The target is a winged helix DNA-binding domain-containing protein from Candidatus Marsarchaeota group 2.

Target sequence: MSERVKIRLYILLTLYVYRELSFMGIYKILNGRFKLTKGRLDYHLKQLCQEGLLTYRKSFPFLDGSRVKYRITQKGIDEITEIRNMIEVHIGDFDNEH

Starting minibinder: NPAIRAGLRAIRRQQRARRRLARAGGGEDAERRAREVRRAVKHGFKVIRMLERAVAEAERAGDPLLPDLRAVLAEVMFQVVNSQ

Predicted structure:
Amino acid sequence: MSERVKIRLYILLTLYVYRELSFMGIYKILNGRFKLTKGRLDYHLKQLCQEGLLTYRKSFPFLDGSRVKYRITQKGIDEITEIRNMIEVHIGDFDNEH
Amino acid sequence: NPAIRAGLRAIRRQQRARRRLARAGGGEDAERRAREVRRAVKHGFKVIRMLERAVAEAERAGDPLLPDLRAVLAEVMFQVVNSQ
Repeated sequence: MSERVKIRLYILLTLYVYRELSFMGIYKILNGRFKLTKGRLDYHLKQLCQEGLLTYRKSFPFLDGSRVKYRITQKGIDEITEIRNMIEVHIGDFDNEH
Repeated sequence: NPAIRAGLRAIRRQQRARRRLARAGGGEDAERRAREVRRAVKHGFKVIRMLERAVAEAERAGDPLLPDLRAVLAEVMFQVVNSQ
């Protein structure tokens, strides 16, 4: 499974658990599991929002950019299920060849 | 809660199987440990479906365990993904 797919799934699962987090909230949780630059995280968050898997709101305008809050959408929850299904089918195919 | 307990057991089983594989020498020993990891991952998928049902029920009922159920479900999923 590609690194891109793993990072996307980790983001979706994190917001599935915590429901709403700032950029830095997501960064701190994911950086505890694997190394991820802030630039890479920003790229993936933007892509997931464009795809409708996440949404965001501005909580309180302030001088720093940490006031954006991200949420997972139902489409994002469905994507978690689709990725789980893909991995499960892959493992089933492997077992059938043995 | 039986789904939480099942999830925690699945997490521990996968962790143990991966540690045993990491310590394996080579050849047949490594192959046996790799099969144990695959079996633990397959069990993890069964537990994921159980946790998904438990989450859906907790959402409907307003169960205060909902956050714990989600966290355990997510951790089992992290582990099955990490094996790929």

All structures and binding effects here were computed, not measured.

The first candidate changed the binder's glutamate 75 to alanine and was predicted to bind more weakly than the starting design. Glu75, on the third helix, had formed a salt bridge with the target's Arg33. Alanine, short and uncharged, made no steady contact, so losing that charge pair probably caused the decline.

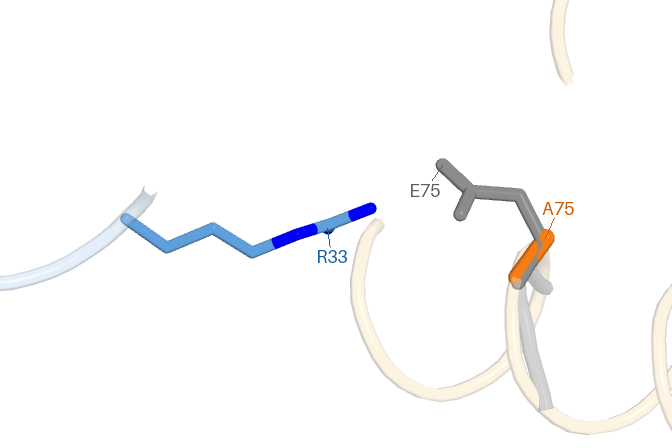
Glutamate 75 to alanine beside the target's Arg33, with the old side chain gray, the new one orange and target residues blue. Throughout, dashed lines are the polar contacts of just the one model drawn; the description keeps to bonds found in a majority of the models.

For arginine 38 to glutamine together with phenylalanine 45 to tryptophan, predicted binding was higher. Both sat on the second helix. Arg38 had rested against the target's Phe94, whereas glutamine only grazed Ile91. Tryptophan kept phenylalanine's contacts with the target's Arg84, Ile87 and Glu88, though not Ile91. Elsewhere, the binder's Glu52 gained a hydrogen bond to the target's Tyr16, and Glu59 a salt bridge to its Arg19. This comparison could not separate the changes, and both entered the running best.

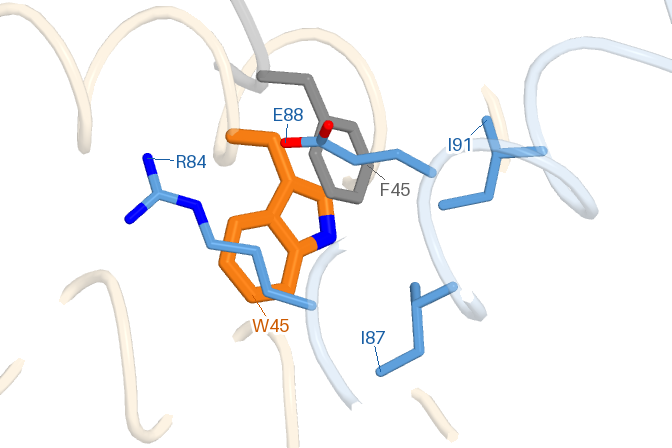
Phenylalanine 45 to tryptophan, with the target's Arg84, Ile87, Glu88 and Ile91.

When the binder took on leucine 73 to arginine, its expected engagement with the target was severely impaired. Leu73, on the third helix, had lain against the target's Val17. With arginine, the complex could not be modelled reliably, perhaps because a long, charged side chain suited this nonpolar spot poorly.

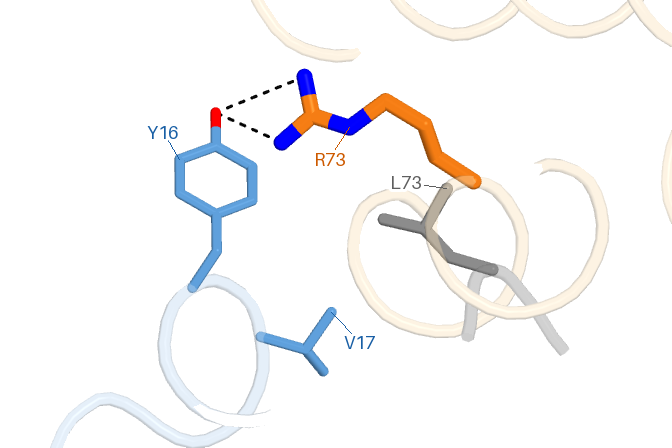
Leucine 73 to arginine near the target's Tyr16 and Val17.

With alanine 74 to valine, predicted binding improved greatly. Alanine had reached only the target's Val17, while valine nestled among Tyr10, Leu13, Thr14, Val17 and Tyr18, apparently filling a hydrophobic hollow. The binder shifted, giving up the Tyr16 and Arg19 contacts of its Glu52 and Glu59. In exchange, Glu75 hydrogen-bonded to the target's Tyr10, and Phe78 reached its Lys6 and Leu9. This candidate became the running best.

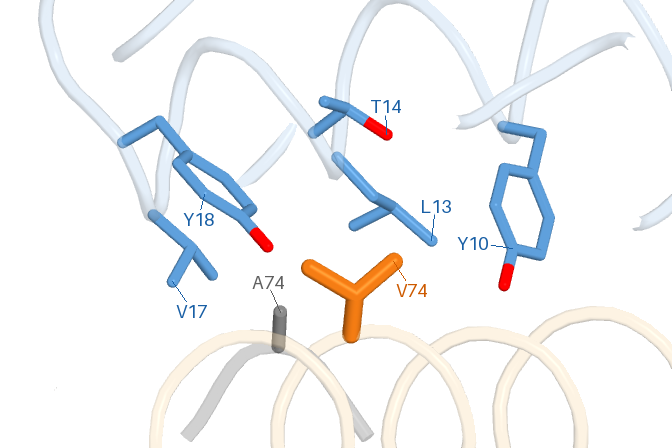
Alanine 74 to valine among the target's Tyr10, Leu13, Thr14, Val17 and Tyr18.

A candidate combining leucine 73 to methionine with phenylalanine 78 to valine was predicted to bind far more weakly than the running best. Methionine kept the target's Val17 and added Tyr16. Phe78, further along the third helix, had spread across the target's Lys6, Leu9, Tyr10, Leu13, Arg33 and Phe34, but valine touched only Tyr10. Removing the broad ring seemed the likelier cause, although neither change was tested alone.

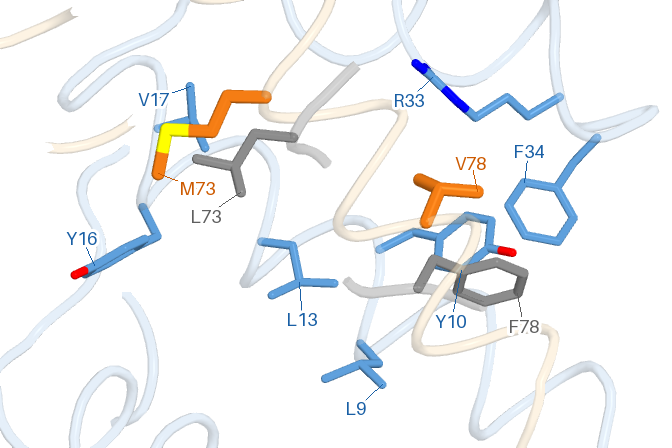
Leucine 73 to methionine and phenylalanine 78 to valine, with the target's Leu9, Tyr10, Leu13, Tyr16, Val17, Arg33 and Phe34.

For arginine 70 to valine, computed binding was much lower. Both side chains lay against the target's Val17 and Tyr18, though the binder's Val74, a helical turn away, lost touch with Tyr18. That small difference did not readily explain so large a drop.

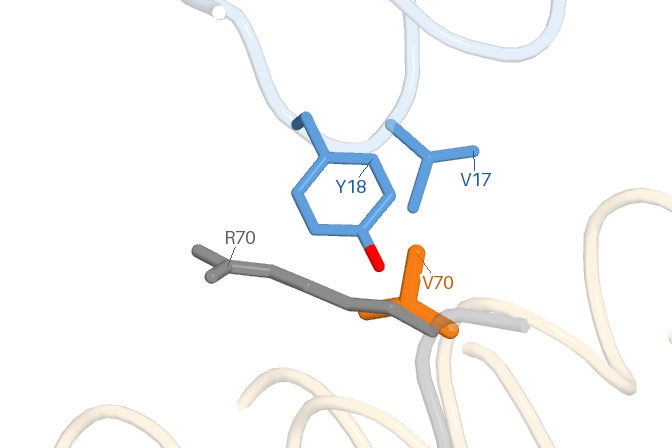
Arginine 70 to valine beside the target's Val17 and Tyr18.

When the binder took on glutamine 38 to arginine, its predicted engagement was essentially preserved. Glutamine had no steady partner, and arginine recovered the contact with the target's Phe94 to no evident benefit. Gln38 stayed. This reversal suggested that Trp45 had supplied the earlier paired gain, although the pose had since moved.

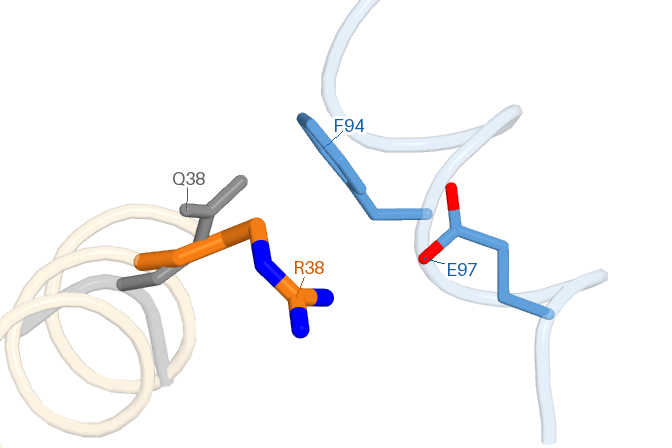
Glutamine 38 to arginine near the target's Phe94 and Glu97.

With aspartate 29 to glutamate, modelled binding held steady. Neither acid made a lasting target contact from this second-helix position. The binder's Phe78 lost touch with the target's Phe34 at no apparent cost, and the running best kept aspartate.

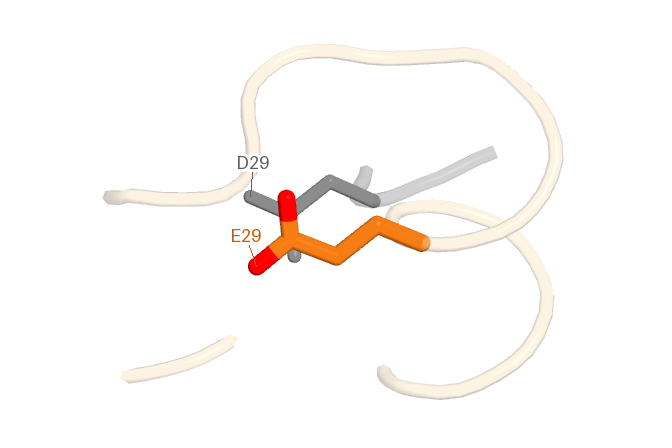
Aspartate 29 to glutamate, with no target residue close enough to draw.

The candidate carrying glutamate 59 to alanine and valine 74 to glutamine was expected to bind far more weakly than the running best. Glu59 had merely brushed the target's Arg19, and alanine made no steady contact. Gln74 traded valine's packing for a hydrogen bond to the target's Thr14. The binder shifted, and its Glu75 and Phe78 lost the contacts gained with valine. A polar amide in the hydrophobic hollow was the probable problem, though the pairing left this unproven.

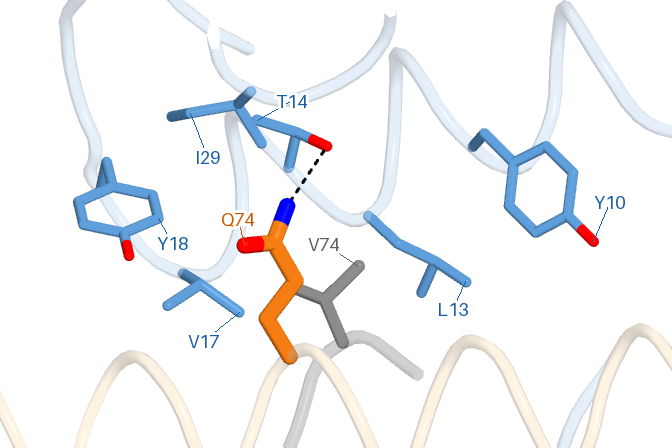
Valine 74 to glutamine, with the target's Tyr10, Leu13, Thr14, Val17 and Tyr18.

For alanine 71 to glutamate together with glutamate 75 to alanine, predicted binding was lower. Either residue at position 71 only skimmed the target's Tyr18. Ala75 gave up the salt bridge to the target's Arg33 and the hydrogen bond to Tyr10, while the binder's Val74 slipped off Tyr10 and Thr14. Since Ala75 had already been unfavorable alone, it plausibly accounted for this result too.

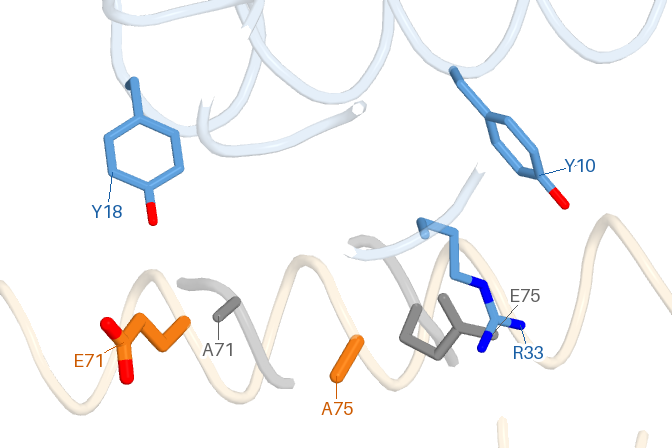
Alanine 71 to glutamate and glutamate 75 to alanine, with the target's Tyr10, Tyr18 and Arg33.

When the binder took on arginine 70 to tryptophan, its modelled engagement was badly impaired. The binder adopted a different pose, with tryptophan against the target's Met1 instead of Val17 and Tyr18. The rigid ring may have been unable to lie where the flexible arginine had.

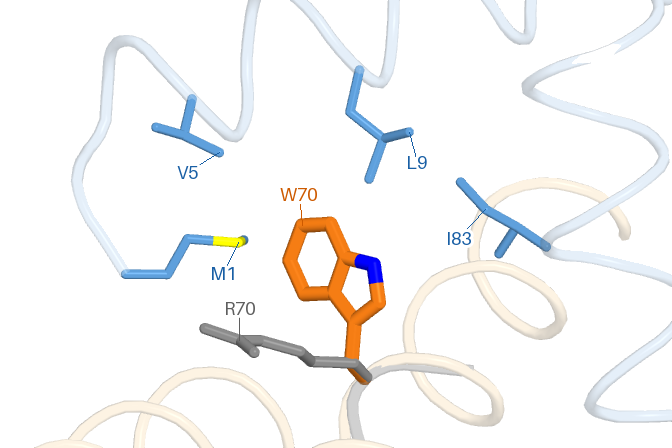
Arginine 70 to tryptophan with the target's Met1, Val5, Leu9 and Ile83, the old binder laid onto the new pose.

With glutamate 52 to tryptophan and glutamate 75 to lysine, predicted binding weakened sharply. Trp52 leaned on the target's Tyr16 and Arg84 but could not replace glutamate's salt bridge to Arg84. Lys75 hardly touched the target's Arg33, whose positive charge it shared. The pose shifted, and the binder's Lys42 lost its bridge to the target's Asp95. Either missing acid could have been responsible.

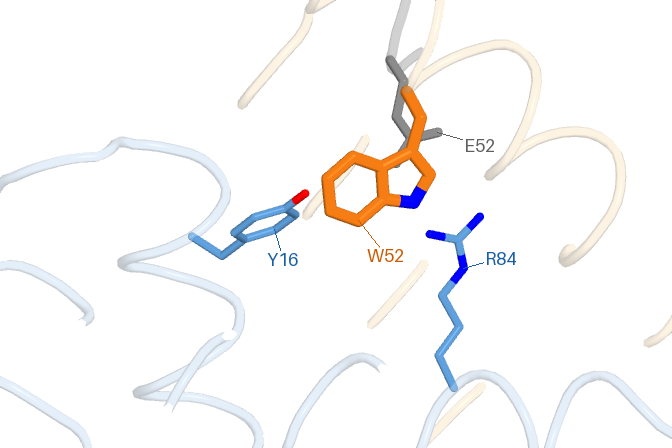
Glutamate 52 to tryptophan beside the target's Tyr16 and Arg84.

A candidate with arginine 70 to isoleucine was predicted to bind far more weakly than the running best. Arginine had packed against the target's Val17 and Tyr18, but isoleucine yielded no dependable pose. After valine and tryptophan, this suggested that hydrophobicity alone was insufficient here, and that arginine's reach, flexibility or charge mattered.

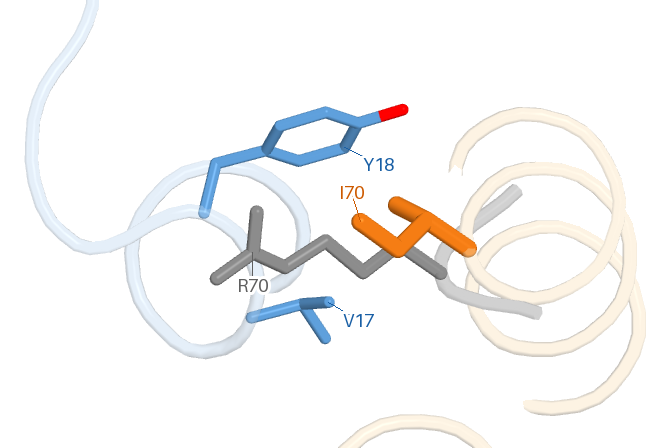
Arginine 70 to isoleucine near the target's Val17 and Tyr18.

For glutamate 75 to phenylalanine, expected binding was much lower. The ring still touched the target's Arg33 but offered neither the salt bridge nor the hydrogen bond to Tyr10. The pose shifted, and the binder's Phe78 lost contact with Arg33. Packing apparently could not substitute for the carboxylate.

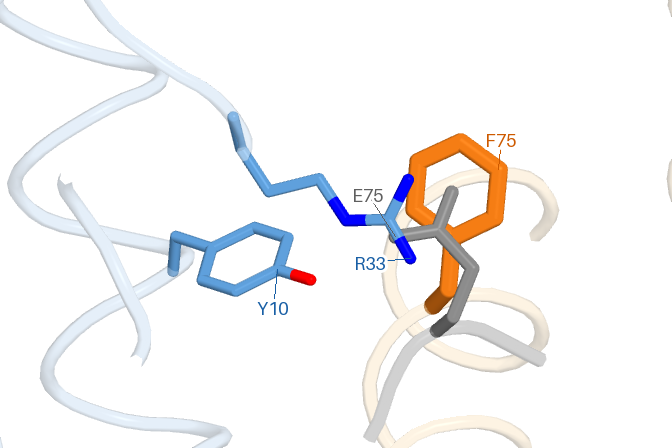
Glutamate 75 to phenylalanine, with the target's Tyr10 and Arg33.

When the binder took on histidine 43 to asparagine, its predicted engagement was enhanced. Neither residue made steady contact with the target, but the binder's Gln38 and Arg39, on the same helix, now settled against the target's Phe94. The benefit was presumably indirect, perhaps a small adjustment of that helix. Asn43 joined the running best.

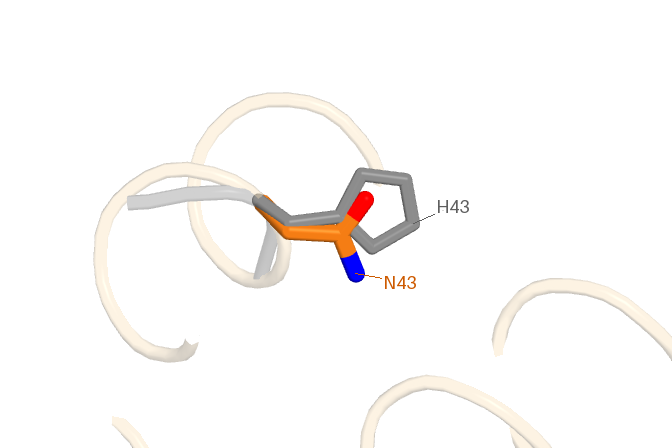
Histidine 43 to asparagine, with no target residue close enough to draw.

With valine 74 to methionine, computed binding weakened greatly. Methionine retained the target's Thr14 and Tyr18 but lost Tyr10, Leu13 and Val17, and the binder's Glu75 lost its hydrogen bond to Tyr10. Since methionine is also nonpolar, the hollow seemed to select for valine's compact shape.

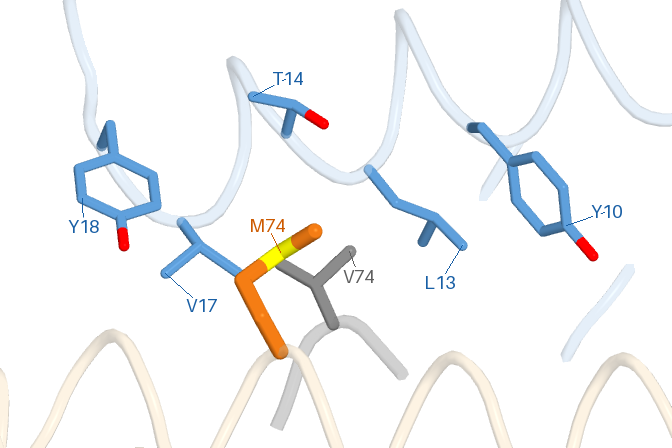
Valine 74 to methionine among the target's Tyr10, Leu13, Thr14, Val17 and Tyr18.

The best design overall carried arginine 38 to glutamine, histidine 43 to asparagine, phenylalanine 45 to tryptophan and alanine 74 to valine. It had a confidently modelled interface and was predicted to bind far better than the starting design.

Final sequence: NPAIRAGLRAIRRQQRARRRLARAGGGEDAERRAREVQRAVKNGWKVIRMLERAVAEAERAGDPLLPDLRAVLVEVMFQVVNSQ

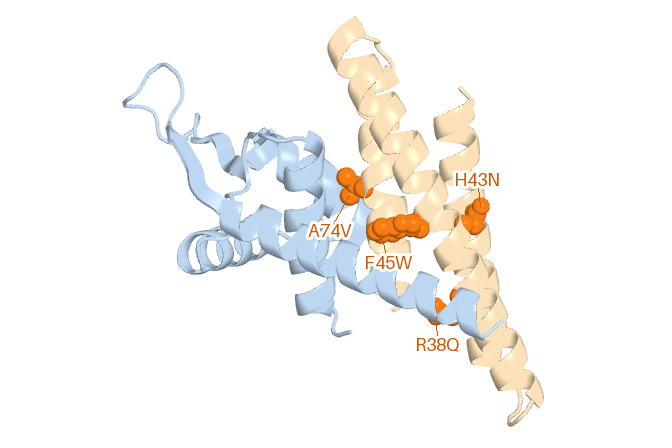
The whole final complex, with the target pale blue, the binder pale orange and side chains that differ from the start as orange spheres.

Against this target, the predictions favored a hydrophobic center on the binder's third helix: compact valine at 74 among the target's Tyr10, Leu13, Thr14, Val17 and Tyr18, leucine at 73 against Val17, and probably a broad aromatic ring at 78. Flanking these, they favored the binder's Arg70 over the target's Val17 and Tyr18, and Glu75 paired with its Arg33 and Tyr10.

On the second helix, the favored design placed Trp45 across the target's Arg84, Ile87, Glu88 and Ile91. Its Lys42, Arg49 and Glu52 met opposite charges on the target's Asp95, Glu88 and Arg84, respectively, though these pairs were not tested individually. Asparagine was preferred to histidine at binder position 43, while the swaps at 29 and 38 mattered little. The predictions argued against removing the acid at 75, putting hydrophobic replacements at 70 or arginine at 73, and placing a longer side chain, polar or not, at 74.